Scientist: The target is the N-acetylgalactosamine- and galactosamine-specific IIA component of a PTS system from Lactobacillaceae.

Target sequence: MNDKINVIVSGHGKFATGMQGALHLLTKIPDTFQFVDFEEGLSDDDLRKKFQAILNEHAGEQILFFTDLLGGTPYKVAAEFAVKSDNTELVAGCNLGSLLETIYMQFDSASALADALVTYTKSGIDKFSMDTATTSDNNTNDFADGI

Starting minibinder: SEEEEVERLERELEEYIEKFRQQGSSSRSNLKLAEILLEAIKRAKSNPKAKINFEAMYEMASILGKALASQ

Folding the sequences together gives this model.
Amino acid sequence: MNDKINVIVSGHGKFATGMQGALHLLTKIPDTFQFVDFEEGLSDDDLRKKFQAILNEHAGEQILFFTDLLGGTPYKVAAEFAVKSDNTELVAGCNLGSLLETIYMQFDSASALADALVTYTKSGIDKFSMDTATTSDNNTNDFADGI
Amino acid sequence: SEEEEVERLERELEEYIEKFRQQGSSSRSNLKLAEILLEAIKRAKSNPKAKINFEAMYEMASILGKALASQ
């Protein structure tokens, strides 16, 4: 069984390589991660060719696209690939925390990883409050399960 | 067993967290990484479609253990 899941991070400008830089500072990045910027001057077709080249290198393997903005160009181009194959998934709203946590996990499928990333990405979004500040330790009933 | 291995890893990471907290600001990055590893274990245990990446986990836990020994 090949349970290797290739994660393609993509976004506007230098979003993907910026995320790569942050990850590199904090952990060892698996070789199953690819980072593709949608920089100024690129067309949808240019981006499509970049994604296709990666998929060609990983034929038969599972793919997860993780993009910056829901409905942005990287998302729409990645969706073209996701609709063509049931081993290809797409998630938008990429953040650093979900990538860090999932590096230390193994998932049965790209679909399982996609579901987890939605949950874990949302977990990394919160508004500062005095309740949050006073519970920064892991001793609260509200969030203690997270540690 | 795998369950015993996970429990041992959790205890080790909890010990690392306590020791890094005692060291203050010089260990902030290591403390955060240990917390991330422990959170990943908890999430893997609660997700039937996921498992711990033991190879990645042991590699990083080893790095953290060496960091404690050098401080």
């Amino acid at each position: 069984m090949n349970d290797k899941i290739n994660v393609i991070v993509s976004g506007h400008g230098k979003f993907a390589t910026g995320m790569q830089g942050a990850l590199h500072l904090l952990t060892k990045i698996p070789d199953t991660f690819q980072f593709v910027d949608f920089e100024e001057g690129l067309s949808d077709d240019d981006l499509r060719k970049k994604f296709q080249a990666i998929l060609n290198e990983h034929a038969g393997e599972q793919i997860l696209f993780f993009t910056d903005l829901l409905g942005g160009t990287p998302y729409k181009v990645a969706a073209e690939f996701a609709v063509k194959s049931d081993n290809t998934e797409l998630v938008a709203g990429c953040n650093l925390g979900s990538l860090l946590e999932t590096i230390y996990m193994q998932f049965d499928s790209a679909s399982a990883l996609a579901d987890a990333l939605v949950t874990y990405t949302k977990s990394g979004i919160d508004k500062f409050s005095m309740d949050t500040a006073t519970t920064s330790d892991n001793n609260t009933n509200d969030f203690a399960d997270g540690i | 067993s795998e369950e015993e291995e996970v429990e041992r890893l959790e205890r080790e990471l909890e010990e690392y967290i306590e020791k890094f907290r005692q060291q203050g600001s010089s260990s902030r990055s290591n403390l955060k990484l240990a917390e991330i590893l422990l959170e990943a274990i908890k999430r893997a245990k609660s997700n039937p479609k996921a498992k711990i990446n033991f190879e990645a986990m042991y590699e990083m836990a080893s790095i953290l253990g060496k960091a404690l020994a050098s401080q």

All structures here, and all judgments of whether binding rises, falls or holds, are computed rather than measured.

Suppose R43S is introduced into the binder. Arg43, in helix 2, lies against the target's Glu101, Met105 and Tyr120 and forms a salt bridge with Glu101. What happens to binding?

Colleague: It probably weakens a great deal. No reliable complex is predicted, likely because serine has neither the charge to pair with Glu101 nor the length to cover its neighbours. The starting design stays.

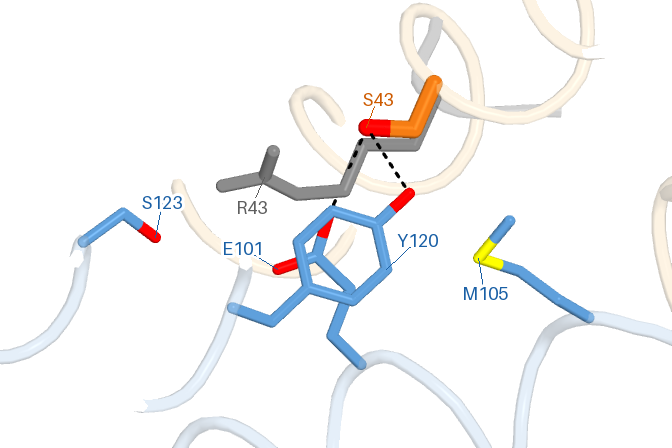
R43S beside target Glu101, Met105, Tyr120 and Ser123, with the old side chain gray, the new one orange and target residues blue. Here and below, any dashes link polar atoms that lie close in one sampled model; the text counts only contacts that most of the models share.

Scientist: What is the expected outcome of K49L? Binder Lys49, in a loop, touches target Ala112 and shares a backbone hydrogen bond with Asp108.

Colleague: Probably diminished binding, so lysine stays. Leucine keeps both contacts, which leaves the decline unexplained.

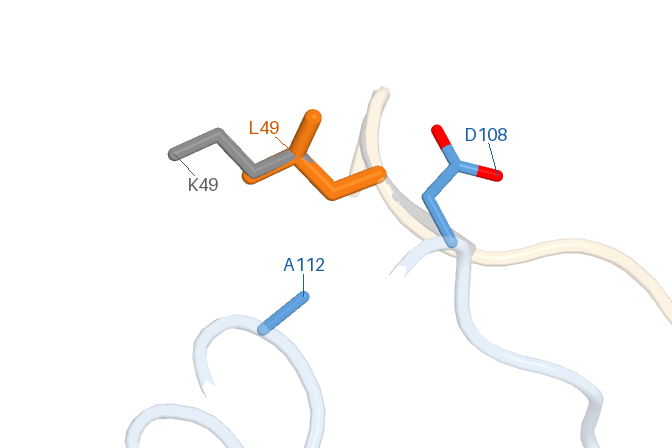
K49L with target Asp108 and Ala112.

Scientist: Binder Ile52, in the strand, only grazes target Tyr104 and Gln106. Would ordering I52V give me a better binder?

Colleague: Yes, a better one is predicted, and it becomes the best design so far. Valine grazes the same residues, but binder Met57 now rests on Tyr104. The smaller side chain may let helix 3 settle differently against the target.

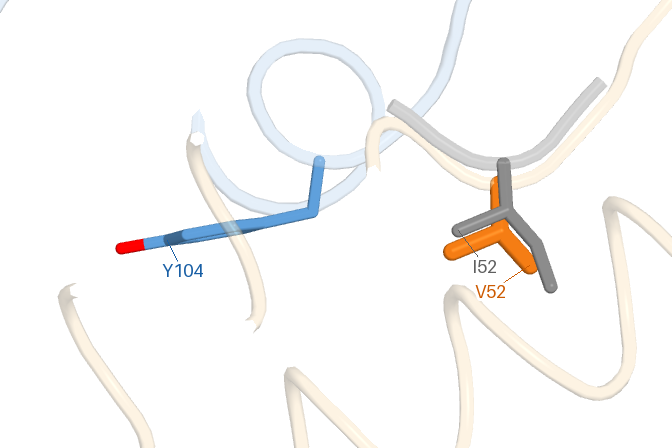
I52V with target Tyr104.

Scientist: In the model, does M57L, which replaces that methionine on target Tyr104, tighten or loosen the complex?

Colleague: It loosens the modelled complex greatly, so Met57 stays. Leucine hardly reaches Tyr104, perhaps because its branched side chain cannot follow the path of a flexible methionine.

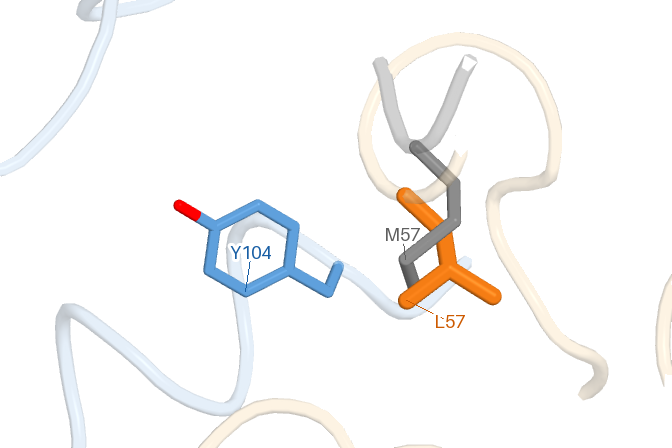
M57L with target Tyr104.

Scientist: Estimate the effect of L37I, A50R and N53S together. Binder Leu37 touches target Tyr104, and binder Ala50 touches target Phe107. The binder's loop residue Asn53 lies along target Tyr104, Met105 and Gln106, hydrogen bonding to the backbones of Ile103 and Tyr104.

Colleague: They likely impair binding severely and are dropped. The binder has no dependable placement. Serine may be too short to reach the Ile103 backbone, or arginine too bulky beside Phe107, but this trial cannot separate the causes.

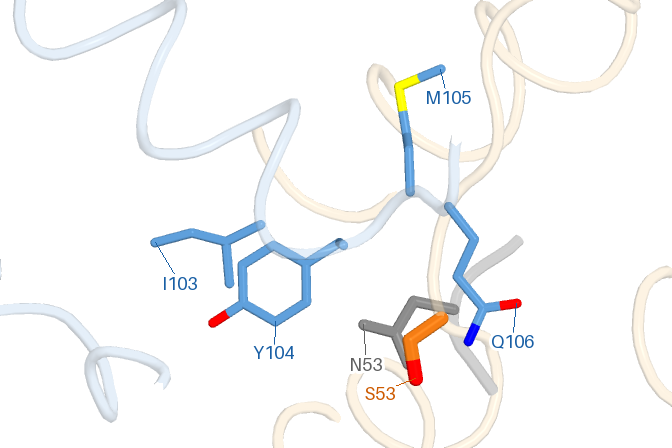
N53S, overlaid on the earlier design's pose, with target Ile103, Tyr104, Met105 and Gln106.

Scientist: Binder Met60, in helix 3, sits against target Thr27 and Tyr104. In which direction does M60Y push binding?

Colleague: Steeply downward in the prediction, so it is not kept. No convincing complex emerges. A rigid ring may not fit where a slender chain does.

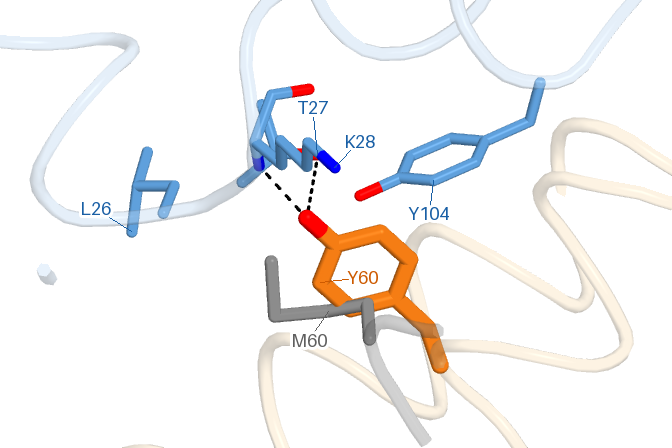
M60Y with target Leu26, Thr27, Lys28 and Tyr104.

Scientist: Suppose the binder takes L33I, P48N and A50Y. Its Leu33 brushes target Leu26 and Tyr104, its Pro48 brushes target Asp108, and its Ala50 rests on target Phe107. What happens?

Colleague: Binding probably weakens sharply, and the set is discarded. The binder's position becomes uncertain. Tyrosine could crowd Phe107, and losing proline could loosen the loop, though neither is tested alone.

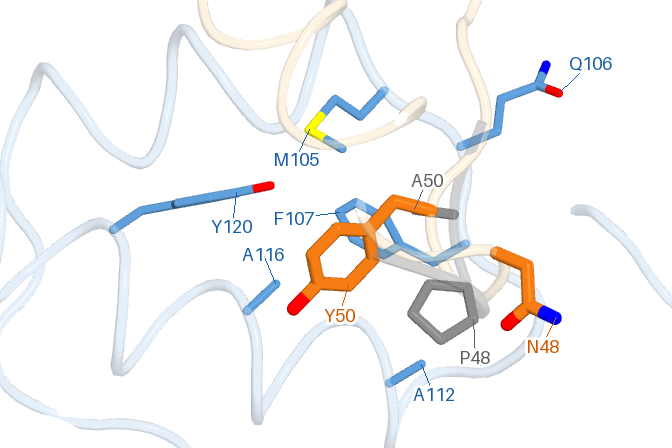
A50Y and P48N with target residues including Met105, Gln106, Phe107 and Tyr120.

Scientist: What should I expect from L33E, R43P and M57K? Binder Leu33 skims target Leu26 and Tyr104, and binder Met57 touches that tyrosine. Binder Arg43 meets target Glu101, Met105 and Tyr120, and in this design also hydrogen bonds to Ser123.

Colleague: Probably much diminished binding, with no trustworthy complex, so none is kept. Proline removes the salt bridge and may distort helix 2, while the other substitutions put charges at previously nonpolar positions. Any of these could contribute.

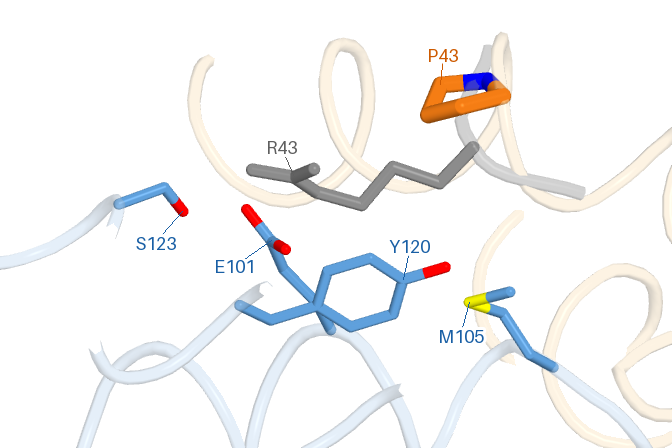
R43P, overlaid on the earlier design's pose, with target Glu101, Met105, Tyr120 and Ser123.

Scientist: Would A44K, K49M and M60E give me a better binder? Binder Ala44 touches target Met105, binder Lys49 meets target Asp108 and Ala112, and binder Met60 lies on target Thr27 and Tyr104.

Colleague: No, a far worse one is predicted, and all three are dropped. Without a reliable complex, I can only suggest that lysine crowds Met105 or that glutamate is poorly accommodated beside Tyr104.

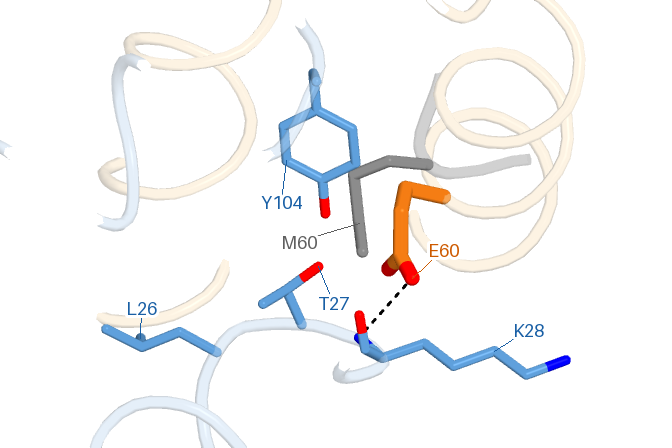
M60E with target Leu26, Thr27, Lys28 and Tyr104.

Scientist: The binder's loop residue Pro48 makes only glancing contact with target Asp108. Does P48Y tighten or loosen the modelled complex?

Colleague: It loosens it greatly in the model, so proline stays. Tyrosine makes the same glancing contact, so the interface offers no explanation. Proline's rigidity may help shape the loop leading into the strand.

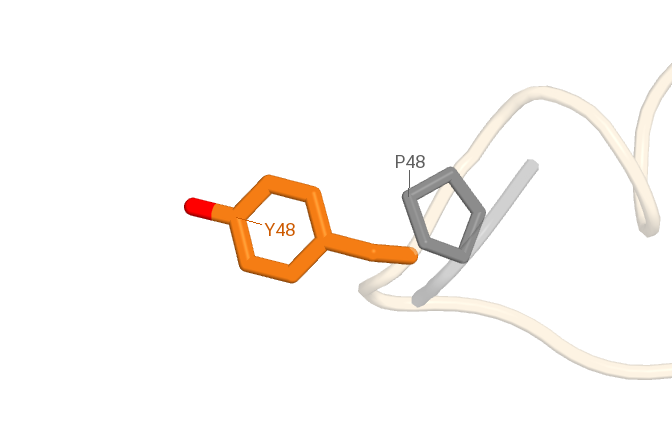
P48Y, with no target residue near enough to be drawn.

Scientist: Estimate whether K51Q, N53I and M57R improve, impair or maintain binding. Binder Lys51 touches target Gln106 and pairs with its backbone. Binder Asn53 bonds to the target backbone at Ile103 and Tyr104, and binder Met57 leans on that tyrosine.

Colleague: They likely impair it badly and are not carried forward. The prediction finds no settled arrangement. Isoleucine cannot make asparagine's side-chain hydrogen bonds, which is one plausible cause among three substitutions.

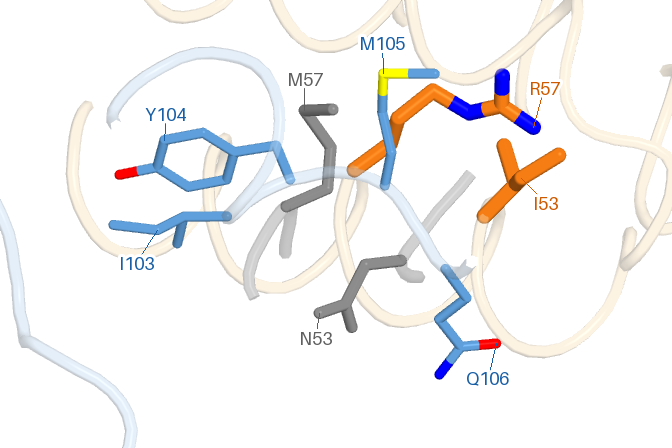
N53I and M57R, overlaid on the earlier design's pose, with target Ile103, Tyr104, Met105 and Gln106.

Scientist: Which way does R43Y push binding? It replaces the binder arginine that pairs with target Glu101, bonds to Ser123 and covers Met105 and Tyr120.

Colleague: Far downward, by prediction, with no credible complex, so arginine stays. Since both small serine and large tyrosine fail here, bulk alone seems insufficient. The site probably needs arginine's positive charge and flexible reach.

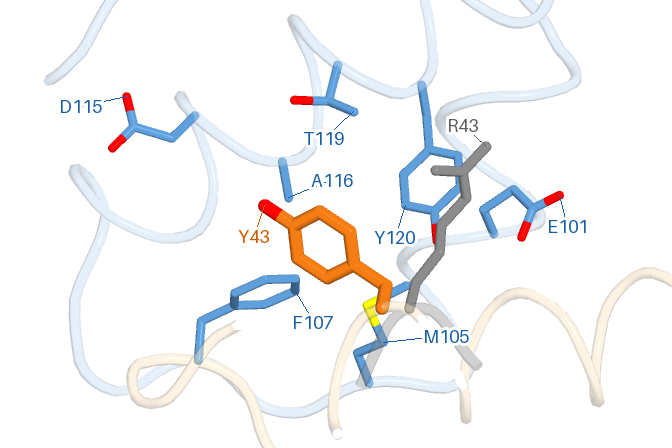
R43Y with target residues including Glu101, Met105, Phe107 and Tyr120.

Scientist: Suppose E39N, A44G and K49Q go in. Binder Glu39 sits near the like charge of target Glu101, binder Ala44 touches target Met105, and binder Lys49 meets target Asp108 and Ala112. What happens?

Colleague: Binding probably weakens a lot, so the set is dropped. Asn39 hydrogen bonds to Glu101 and Gln49 keeps lysine's contacts, but Gly44 scarcely reaches Met105, and binder Asn53 loses its bond to the backbone of target Ile103. Those losses, and glycine's tendency to destabilize helices, may outweigh any relief of repulsion.

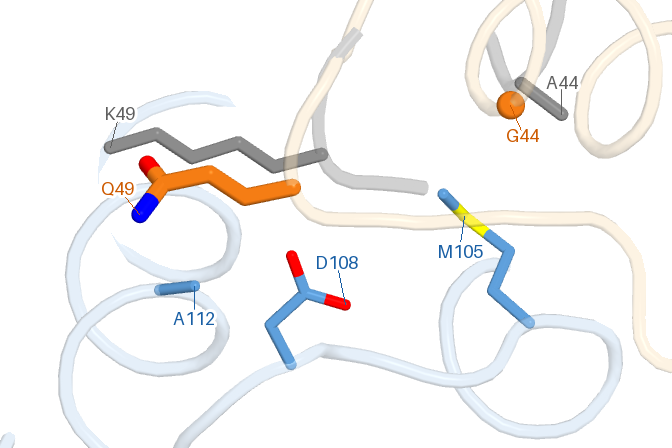
K49Q and A44G with target Met105, Asp108 and Ala112.

Scientist: What is expected of L37I, A50F and E59A? Binder Leu37 and Ala50 touch target Tyr104 and Phe107 respectively, and binder Glu59 forms a salt bridge with target Lys28.

Colleague: Probably greatly diminished binding, so none is adopted. The binder cannot be placed reliably. Alanine cannot form the salt bridge and phenylalanine may be too large, but their shares are unknown.

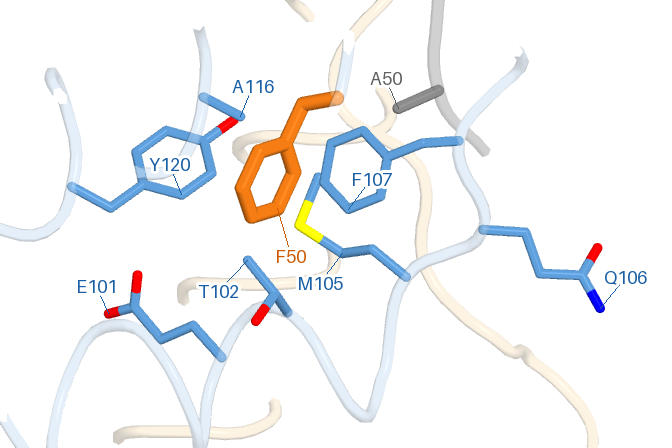
A50F, overlaid on the earlier design's pose, with target residues including Met105, Gln106, Phe107 and Tyr120.

Scientist: Would ordering M60K give me a better binder? It replaces the methionine against target Thr27 and Tyr104.

Colleague: Yes, the prediction is a better binder, and M60K joins I52V in the best design so far. Lys60 still lies on Tyr104 and adds a hydrogen bond to the backbone of target Leu26, although the Thr27 contact goes and binder Met57 no longer rests on Tyr104. Lysine probably suits because it is slender like methionine, unlike tyrosine, and ends in a hydrogen bond donor, unlike glutamate.

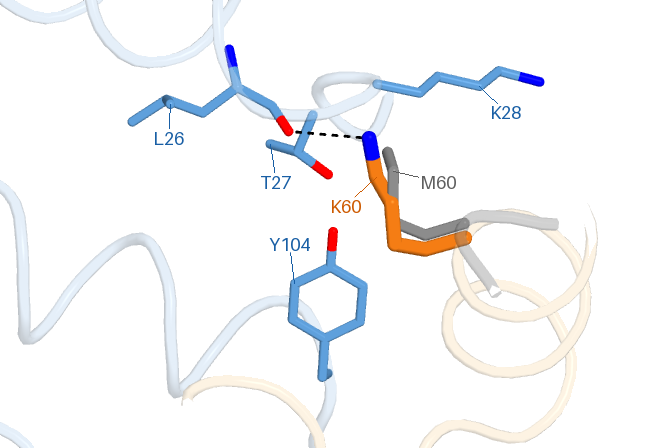
M60K with target Leu26, Thr27, Lys28 and Tyr104.

Scientist: Binder Ala50, in the strand, rests on target Phe107. In the model, does A50D tighten or loosen the complex?

Colleague: It loosens the modelled complex drastically, leaving no dependable arrangement, so alanine stays. Burying a charge against phenylalanine is probably costly. Size may matter too, since every trial with a larger residue here fares badly, though only this one isolates the position.

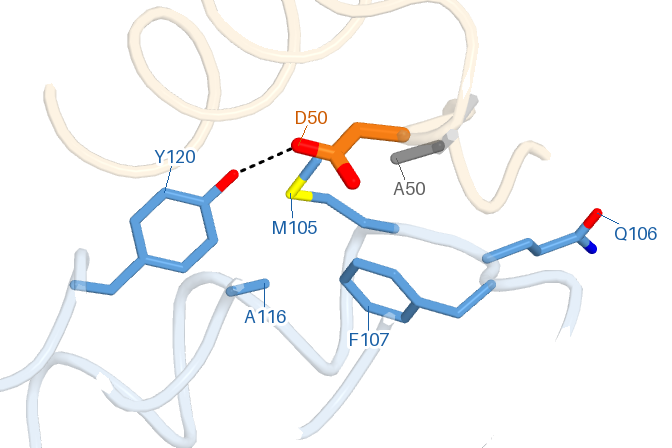
A50D with target Met105, Gln106, Phe107, Ala116 and Tyr120.

Scientist: Estimate the effect of R28A, S29L and I36V, all in the binder's helix 2. Arg28 and Ser29 have no consistent target contact, while Ile36 touches target Leu100.

Colleague: They likely improve binding, and all are kept. Ala28 still has no regular partner, Leu29 brushes target Leu26, and Val36 touches target Leu100 and Glu101. Alanine and leucine favor helices, and valine may fit more comfortably, but no single substitution can take the credit.

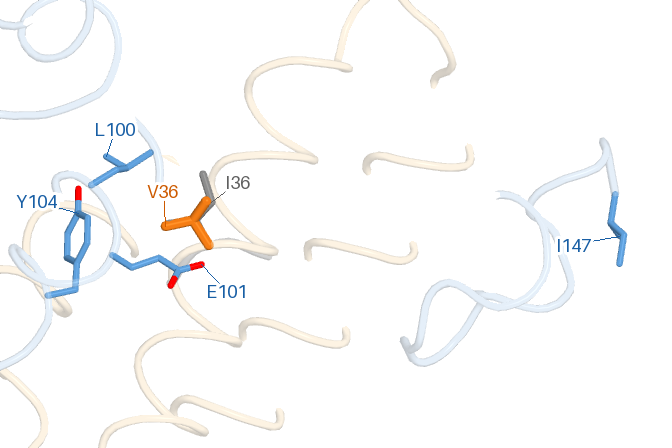
I36V with target Leu100, Glu101, Tyr104 and Ile147.

Scientist: Which design is best overall?

Colleague: The one carrying R28A, S29L, I36V, I52V and M60K. It is predicted to bind far better than the start, and its interface is modelled with confidence.

Final sequence: SEEEEVERLERELEEYIEKFRQQGSSSALNLKLAEVLLEAIKRAKSNPKAKVNFEAMYEKASILGKALASQ

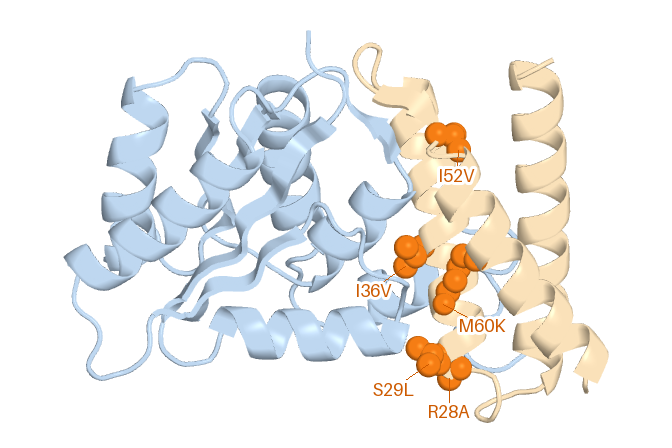
The whole final complex, with the target pale blue, the binder pale orange and side chains that differ from the start as orange spheres.

Scientist: What does this target want from a binder?

Colleague: The predictions favor surrounding target Tyr104 with the binder's Leu37, Asn53, Ala56 and Lys60. Alongside, binder Lys49, Lys51 and Asn53 pair backbone to backbone with target Asp108, Gln106 and Tyr104.

Single substitutions give the clearest preferences on the binder: arginine at 43 facing target Glu101, a small nonpolar residue at 50 against target Phe107, and a slender hydrogen bond donor at 60 reaching the backbone of target Leu26. They also favor Pro48 over tyrosine, Lys49 and Met57 over leucine, and Val52 over isoleucine, so even positions with little target contact matter. With less direct support, the model places nonpolar binder Leu33 and Val36 on target Leu26 and Leu100, and acidic binder Glu59 by target Lys28.

The predictions argue against replacing Arg43, putting charge at 50 or placing tyrosine at 48 or 60. More tentatively, they discourage adding bulk at 50 or disturbing the hydrogen bonds of Asn53.